Mutating a nanobody against a Skermania anti-sigma factor antagonist

The target was an anti-sigma factor antagonist from Skermania sp. ID1734. The site was a mostly helical surface with exposed hydrophobic side chains and a few charged neighbours. All structures were computed, and each effect came from comparing predicted interfaces rather than from measurement.

Target sequence: MTGMERSNEFFDGVGLQDQIRVEVAWRNRSAVISVCGTIDLATATTMEQAINNVLDAAPDAVVIDLSDVDFFASAGMTILVGAQKRLQRSQQLGIVARPITARPLTLVGLADVLPIYPTLAAALKAERDNG

Starting nanobody: EVQLQESGGGLVQAGGSLRLSCAASGSLLDALSMGWYRQAPGKQREVVAVITRKGRTEYVDSVKGRFTISRDNAKNTVYLQMNSLKPEDTAVYYCNVATLGPGFTFEWGKGTLVTVSS

Predicted complex (target, then binder):
């Protein structure tokens, strides 16, 4: 049981079992940033730093893969918006989100403005089609 | 920063109606979404109704057909019309707005208590 015992619809909570792991894989000039665990106020900086390090390398495309995220608070939403705002028009962003992370994004209206995909395969296909 | 103030809560008999209002201190024209959430004693806060900038609405199943969310952009106000109220609707109701301006903001009102007696 996570420390919050709350649904993902509780956007401002801080988890008592705050663990995050972030891995980056490069494929040519494209990066996949895989995040697993909890994204909340306590862990958000780890995710943000990993994203910023990737963006500093000026990639052609970035996919932020949230498939293994099991708790997603509003701090994560702010980071995703920040990543999108850092990218130039020639650079592409994809966000992979399963229902546990996609639903909060949809409820606040960010699904209308962020490039969200249900699978990594779909995000990578969109990268090729737009590149 | 937008400040939100709810009004319209109170005590009502089962089967009755209430209309909640949420007045914003600034323009809601750039709001991505506005919504109503509720928290019953001892329970987690849950979504009740959301209206997006494009006008799409979503409702939790337990209120479909009974509650209607609407917005008045000229008055910077969002409404929740609650009909056929049931005791299980008893909760503090919170207004919420998500805005994408210079940055992303997600703001809550202070809440208004709705009590439905049997």
């Amino acid at each position: 049981m996570t420390g919050m015992e709350r649904s993902n619809e509780f956007f401002d909570g801080v988890g008592l079992q705050d663990q995050i792991r972030v891995e980056v894989a490069w494929r040519n000039r494209s990066a996949v940033i895989s995040v697993c665990g909890t994204i909340d106020l306590a862990t958000a900086t780890t995710m943000e730093q990993a994203i910023n390090n990737v963006l500093d390398a000026a990639p052609d495309a970035v996919v932020i893969d949230l498939s293994d995220v099991d708790f997603f608070a509003s701090a994560g939403m702010t980071i995703l918006v920040g990543a999108q705002k850092r990218l130039q028009r020639s650079q592409q962003l994809g966000i992979v989100a399963r229902p546990i992370t996609a639903r909060p994004l949809t409820l606040v209206g960010l699904a209308d403005v962020l490039p969200i995909y249900p699978t990594l395969a779909a995000a990578l296909k969109a990268e090729r089609d737009n590149g | 920063e937008v400040q939100l103030q709810e009004s319209g809560g109170g005590l009502v008999q089962a089967g009755g109606s209430l209309r909640l209002s949420c007045a914003a201190s600034g323009s809601l024209l750039d709001a991505l979404s506005m919504g109503w959430y509720r928290q019953a004693p001892g329970k987690q806060r849950e979504v009740v109704a959301v209206i997006t900038r494009k006008g799409r609405t979503e409702y939790v199943d337990s209120v479909k057909g009974r509650f209607t969310i609407s917005r008045d952009n000229a008055k910077n106000t969002v409404y929740l019309q609650m009909n056929s109220l049931k005791p299980e609707d008893t909760a503090v109701y919170y207004c919420n707005v998500a805005t994408l301006g210079p940055g992303f903001t997600f703001e809550w009102g202070k809440g208004t208590l709705v009590t439905v007696s049997s």

Numbering runs sequentially along each chain, with no antibody scheme, and residues belong to the nanobody unless labelled as the target's. Each mutant was built from and compared with the working design, meaning the best so far, initially the starting nanobody.

The first mutant changed Leu32 to Asp in CDR1, with Arg56 to Asn and Glu58 to Arg in CDR2. Predicted affinity fell sharply. Leu32 had rested against target Gly109 and Leu110, and Arg56 had formed a salt bridge with target Asp112. No reliable pose emerged, but losing both hydrophobic contact and charge pairing was a plausible cause.

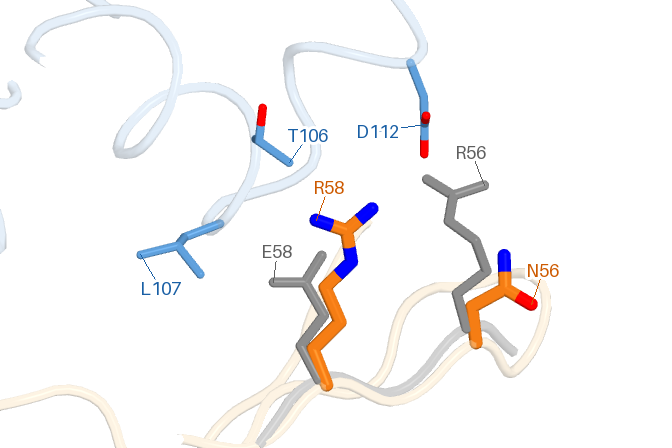
Glu58 to Arg and Arg56 to Asn, overlaid on the earlier pose near target Thr106, Leu107 and Asp112, with old side chains gray, new ones orange and target residues blue. Only one of the repeated predictions is pictured each time, with dashes for its possible hydrogen bonds; the description keeps to bonds found in a majority of the models.

Thr52 to Arg in CDR2, with Phe106 to Glu in CDR3, was predicted to improve binding. Thr52 had lacked a steady partner, whereas the longer arginine hydrogen-bonded to the backbone of target Thr106. That may have outweighed losing the Arg56 salt bridge and Phe106's packing against target Phe11 and Val108, though neither mutation was tested alone. This became the working design.

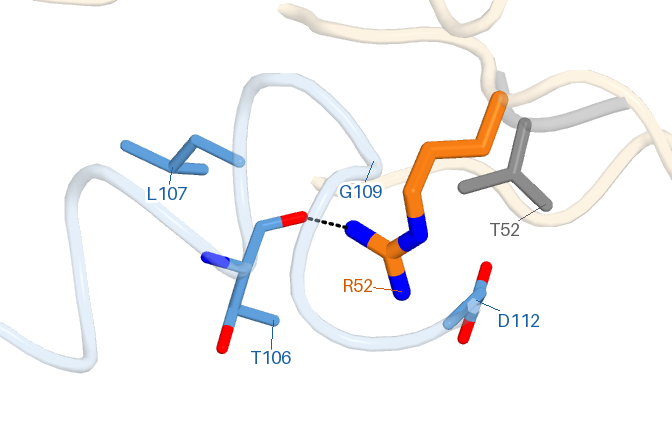
Thr52 to Arg near target Thr106, Leu107, Gly109 and Asp112.

Combining Leu32 to Ala, Glu58 to Leu and, in CDR3, Gly101 to Met was predicted to diminish binding greatly. The pose was uncertain. Alanine probably covered less of target Leu110, while methionine may have disturbed the loop where Gly101's backbone had hydrogen-bonded to target Lys85.

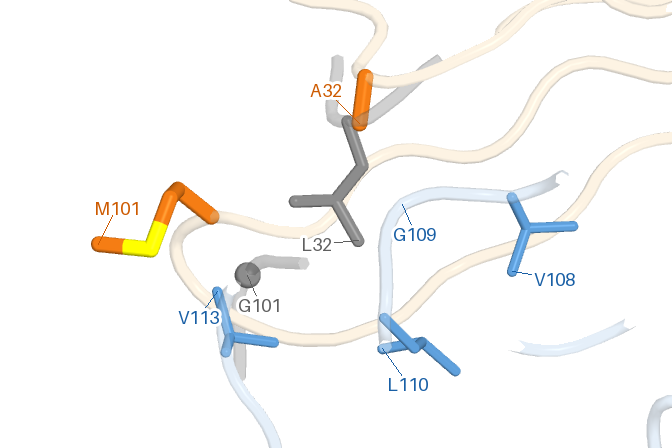
Leu32 to Ala and Gly101 to Met near target Gly109, Leu110 and Val113.

With Leu100 to Phe, Pro102 to Glu and Gly103 to Val, all in CDR3, predicted affinity fell steeply. Yet Phe100 kept leucine's contact with target Val81 and added target Lys85, Leu110 and Val113, while Glu102's backbone hydrogen-bonded to that lysine. The contacts did not explain the loss.

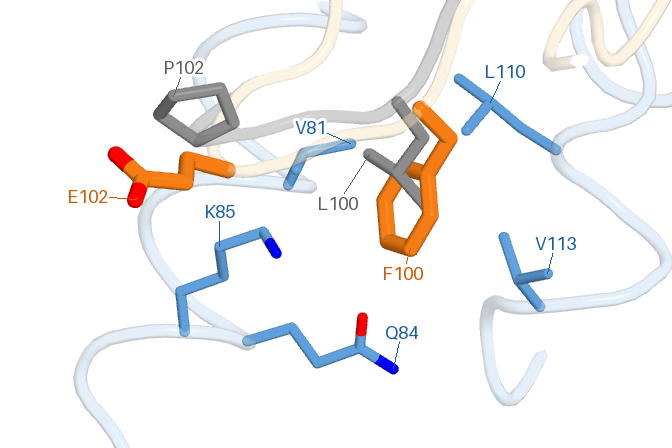
Leu100 to Phe and Pro102 to Glu near target Val81, Lys85 and Leu110.

Arg52 to Leu, Leu100 to Tyr and Phe104 to Leu were together predicted to impair binding severely. In CDR3, Phe104 had nestled against target Met77, Thr78, Val81, Val108 and Leu110. Without a dependable pose, I could only infer that leucine filled this space less well and, at position 52, could not replace arginine's hydrogen bond.

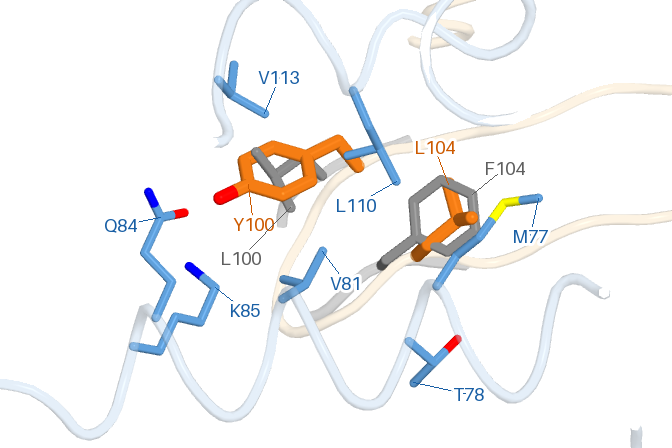
Phe104 to Leu and Leu100 to Tyr near target Met77, Thr78 and Val81.

Another mutant changed Ser33 to Thr in CDR1 and reverted Arg52 to Thr and Glu106 to Phe. Predicted affinity fell. In a shifted pose, Thr33 kept serine's hydrogen bond to the backbone of target Val108 and added one to target Gly109, and the Arg56 salt bridge returned. These gains apparently failed to offset the shift and the loss of Arg52's hydrogen bond.

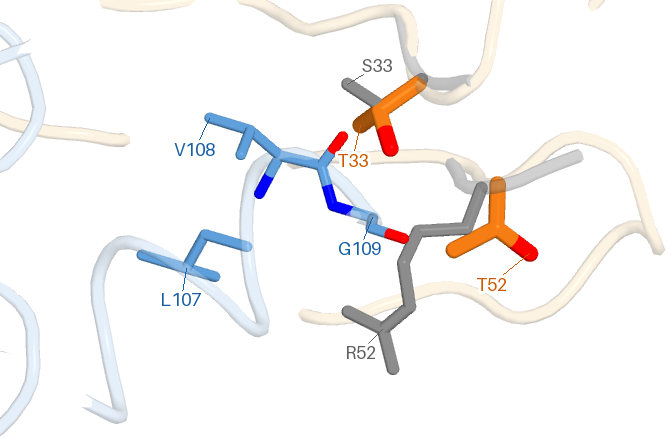
Ser33 to Thr and Arg52 to Thr near target Leu107, Val108 and Gly109, with the old binder overlaid on the new pose.

Pairing Leu32 to Lys with Arg52 to Phe was predicted to diminish binding drastically. No convincing complex emerged. Lysine would bring charge beside the nonpolar target Leu110, and a phenyl ring cannot donate arginine's hydrogen bond, so either could have contributed.

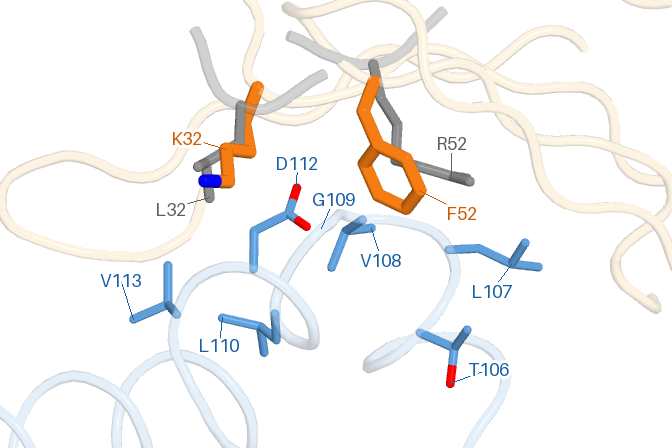
Arg52 to Phe and Leu32 to Lys near target Thr106, Gly109 and Leu110.

After Ser33 to Asp, Glu58 to Leu and Pro102 to Phe, predicted affinity fell a long way, and the placement was unreliable. Glu58 and Pro102 had only grazed the target, making Ser33 my main suspect. Its hydroxyl can donate a hydrogen bond to a backbone carbonyl, which charged aspartate cannot.

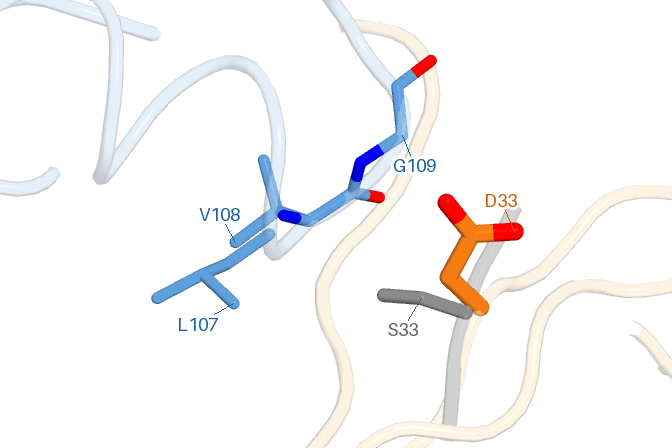
Ser33 to Asp, overlaid on the earlier pose near target Leu107, Val108 and Gly109.

Leu32 to Tyr, Gly101 to Ala and Phe104 to Tyr were predicted to impair binding heavily. Both tyrosines added bulk and a hydroxyl where nonpolar side chains had met target Leu110. The fit may have been too snug for that, although there was no trustworthy pose to check.

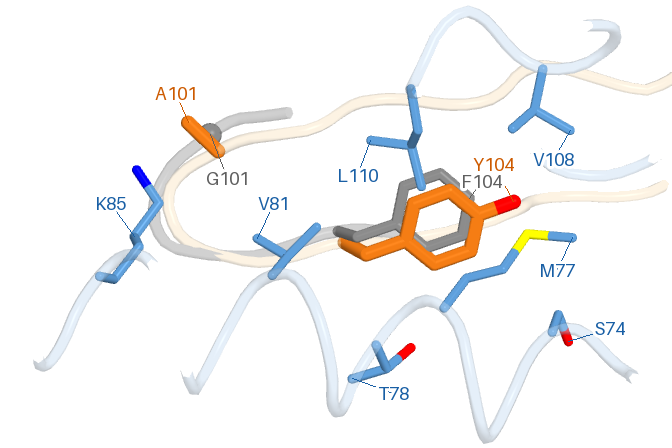
Phe104 to Tyr and Gly101 to Ala, overlaid on the earlier pose near target Met77, Val81 and Lys85.

Next came Val50 to Gly in CDR2, with Leu100 to Thr and Gly103 to Asn. Predicted affinity fell sharply, leaving the pose unresolved. Val50 had leaned on target Leu107, and Leu100 on target Val81, so the smaller replacements probably weakened two separate hydrophobic contacts.

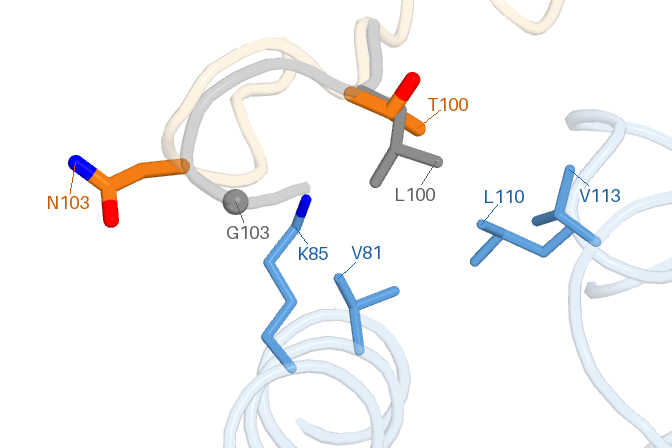
Leu100 to Thr and Gly103 to Asn, overlaid on the earlier pose near target Val81 and Lys85.

Glu58 to Asp with Gly101 to Arg left predicted binding about the same. Asp58 settled against target Leu107, which glutamate had only brushed, but the hydrogen bonds from position 101 to target Lys85 and from Arg52 to target Thr106 disappeared. Gains and losses may have cancelled, and neither bond appeared indispensable. The mutations were not kept.

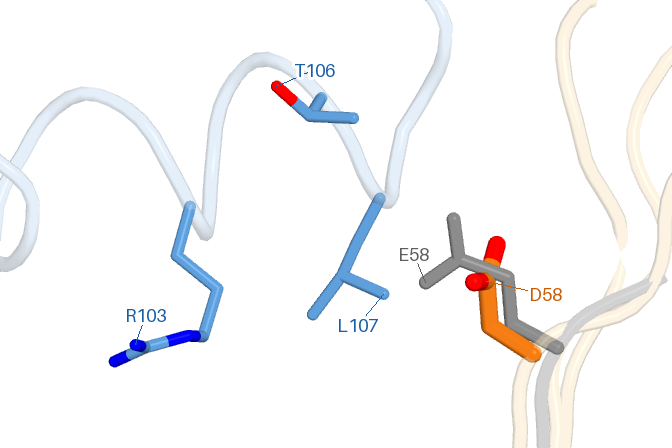
Glu58 to Asp near target Arg103, Thr106 and Leu107.

Ser33 to Gly, alongside Arg52 to Thr and Glu106 to Phe, was predicted to diminish binding. The pose moved, and although Phe106 lay against target Ser74 and Val108, positions 33 and 52 lost their hydrogen bonds. Both mutants carrying these reversions fared worse, consistent with a preference for the Arg52 and Glu106 pair.

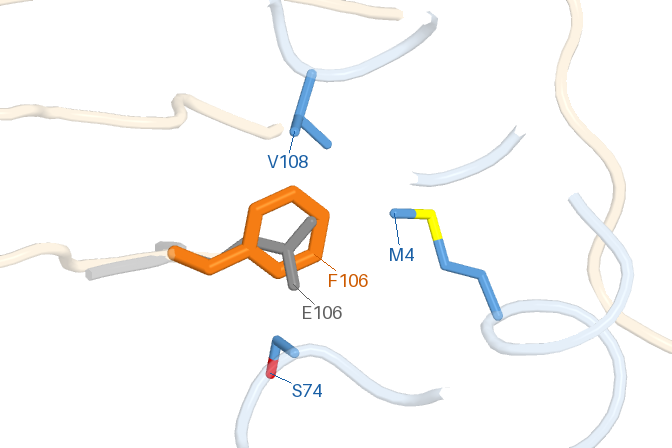
Glu106 to Phe near target Met4, Ser74 and Val108, with the old binder overlaid on the new pose.

With Val50 to Pro, Leu100 to Ser and Glu106 to Pro, predicted affinity fell greatly. The nanobody could not be placed reliably. Serine offered little hydrophobic surface to target Val81, and the prolines may have distorted the backbone presenting CDR2 and CDR3.

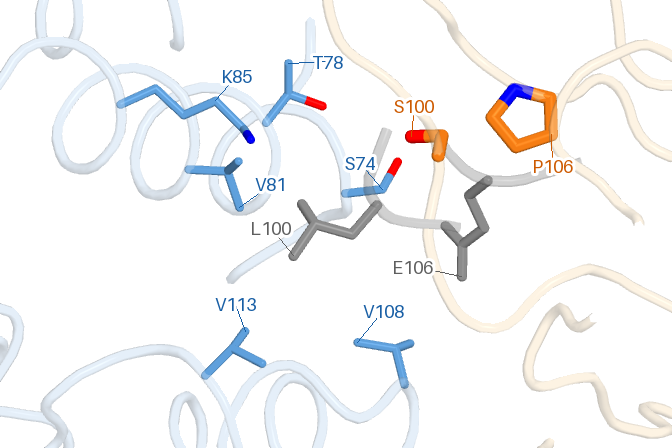
Leu100 to Ser and Glu106 to Pro, overlaid on the earlier pose near target Ser74, Val81 and Val108.

Leu32 to Glu plus Leu100 to Phe was predicted to impair binding severely, again without a credible pose. A carboxylate probably suited target Leu110 poorly, and the rigid ring may have fitted less comfortably than leucine near target Val81.

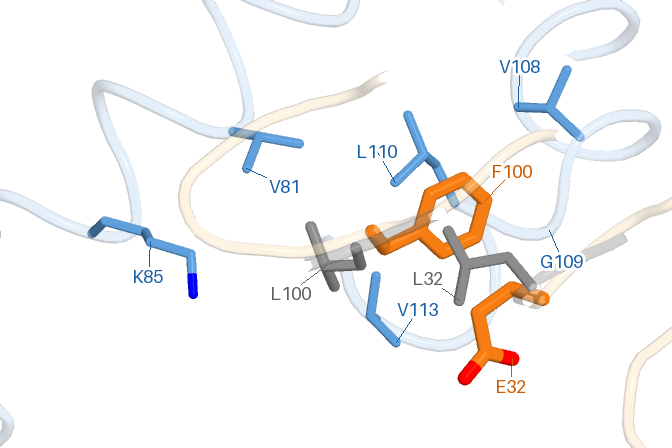
Leu100 to Phe and Leu32 to Glu, overlaid on the earlier pose near target Val81 and Leu110.

Changing Ser33 to Gln, Glu58 to Trp and Pro102 to Val made predicted affinity fall steeply. Ser33 had sat directly against target Val108, with Glu58 beside target Leu107. Larger residues could have crowded this stretch, though the mutant's pose was too uncertain to tell.

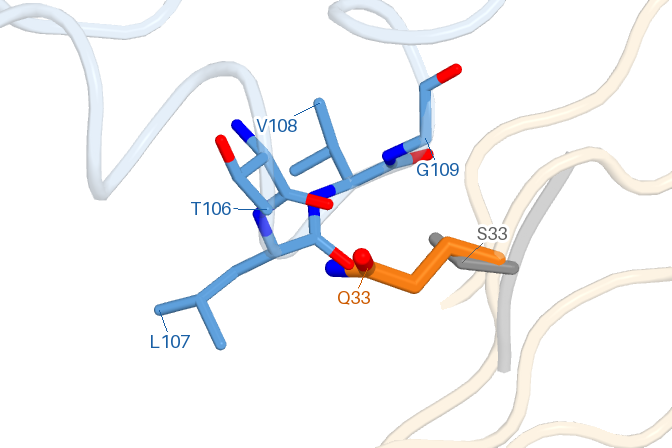
Ser33 to Gln, overlaid on the earlier pose near target Leu107, Val108 and Gly109.

Arg56 to Ser, Glu58 to Asp and Pro102 to Ser were together predicted to boost binding. Asp58 formed a salt bridge with target Arg103 and lay against target Leu107, whose backbone gained a hydrogen bond from Arg52. The serines, like their predecessors, made little or no contact. Asp58 had formed no such bridge in the earlier, neutral mutant, so its value probably depended on the accompanying mutations. This became the working design.

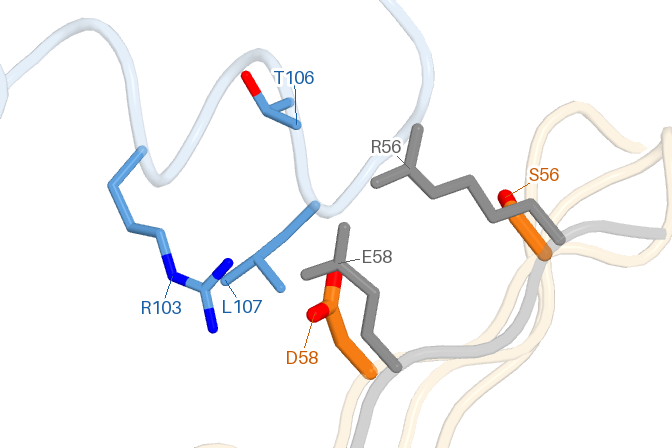
Glu58 to Asp and Arg56 to Ser near target Arg103, Thr106 and Leu107.

With Val50 to Ala, Gly101 to Asp and Phe104 to Val, predicted affinity fell sharply. Val104 retained contact with target Met77 and a backbone hydrogen bond to target Thr78, but lost the ring's wider packing. Ala50 scarcely reached target Leu107, Asp58 and Arg52 lost their hold on it, and the hydrogen bond to target Lys85 vanished. New contacts from Ser33 and Ala98 apparently could not compensate.

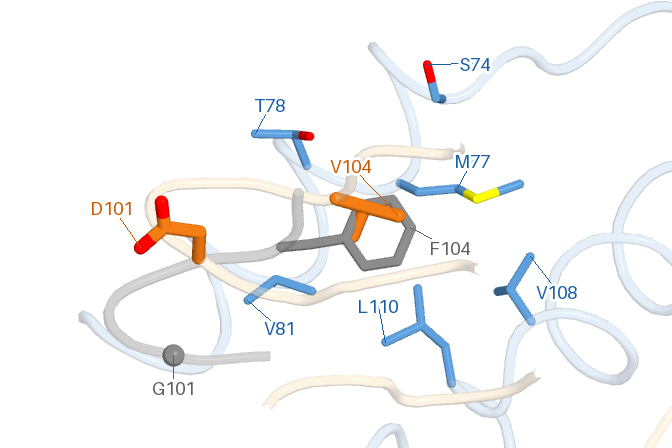
Phe104 to Val and Gly101 to Asp near target Met77, Thr78, Val81 and Leu110.

The best design overall carried Thr52 to Arg, Arg56 to Ser, Glu58 to Asp, Pro102 to Ser and Phe106 to Glu. It was predicted to bind far better than the start, with moderate confidence in the modelled interface.

Final sequence: EVQLQESGGGLVQAGGSLRLSCAASGSLLDALSMGWYRQAPGKQREVVAVIRRKGSTDYVDSVKGRFTISRDNAKNTVYLQMNSLKPEDTAVYYCNVATLGSGFTEEWGKGTLVTVSS

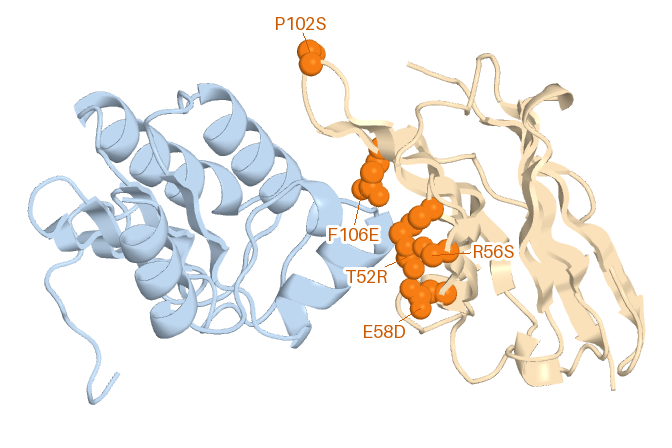
The final complex, with the target pale blue, the nanobody pale orange and side chains differing from the start as orange spheres.

The predictions favored well-fitted hydrophobic side chains: Phe104 across the target patch from Met77 and Val81 to Val108 and Leu110, Leu100 on target Val81, Leu32 on target Leu110, and Val50 with framework Val47 on target Leu107. Around these, they favored a small hydroxyl at position 33 and a long donor, Arg52, to hydrogen-bond to the target backbone, plus Asp58 opposite target Arg103. Gly101's backbone reached target Lys85, although that contact seemed replaceable.

They disfavored charge or altered size at position 32, shrinking positions 50, 100 or 104, aromatics at 100, tyrosine at 104, aspartate or glutamine at 33, and new prolines. Because mutations always came in groups, these preferences remained inferences from combinations.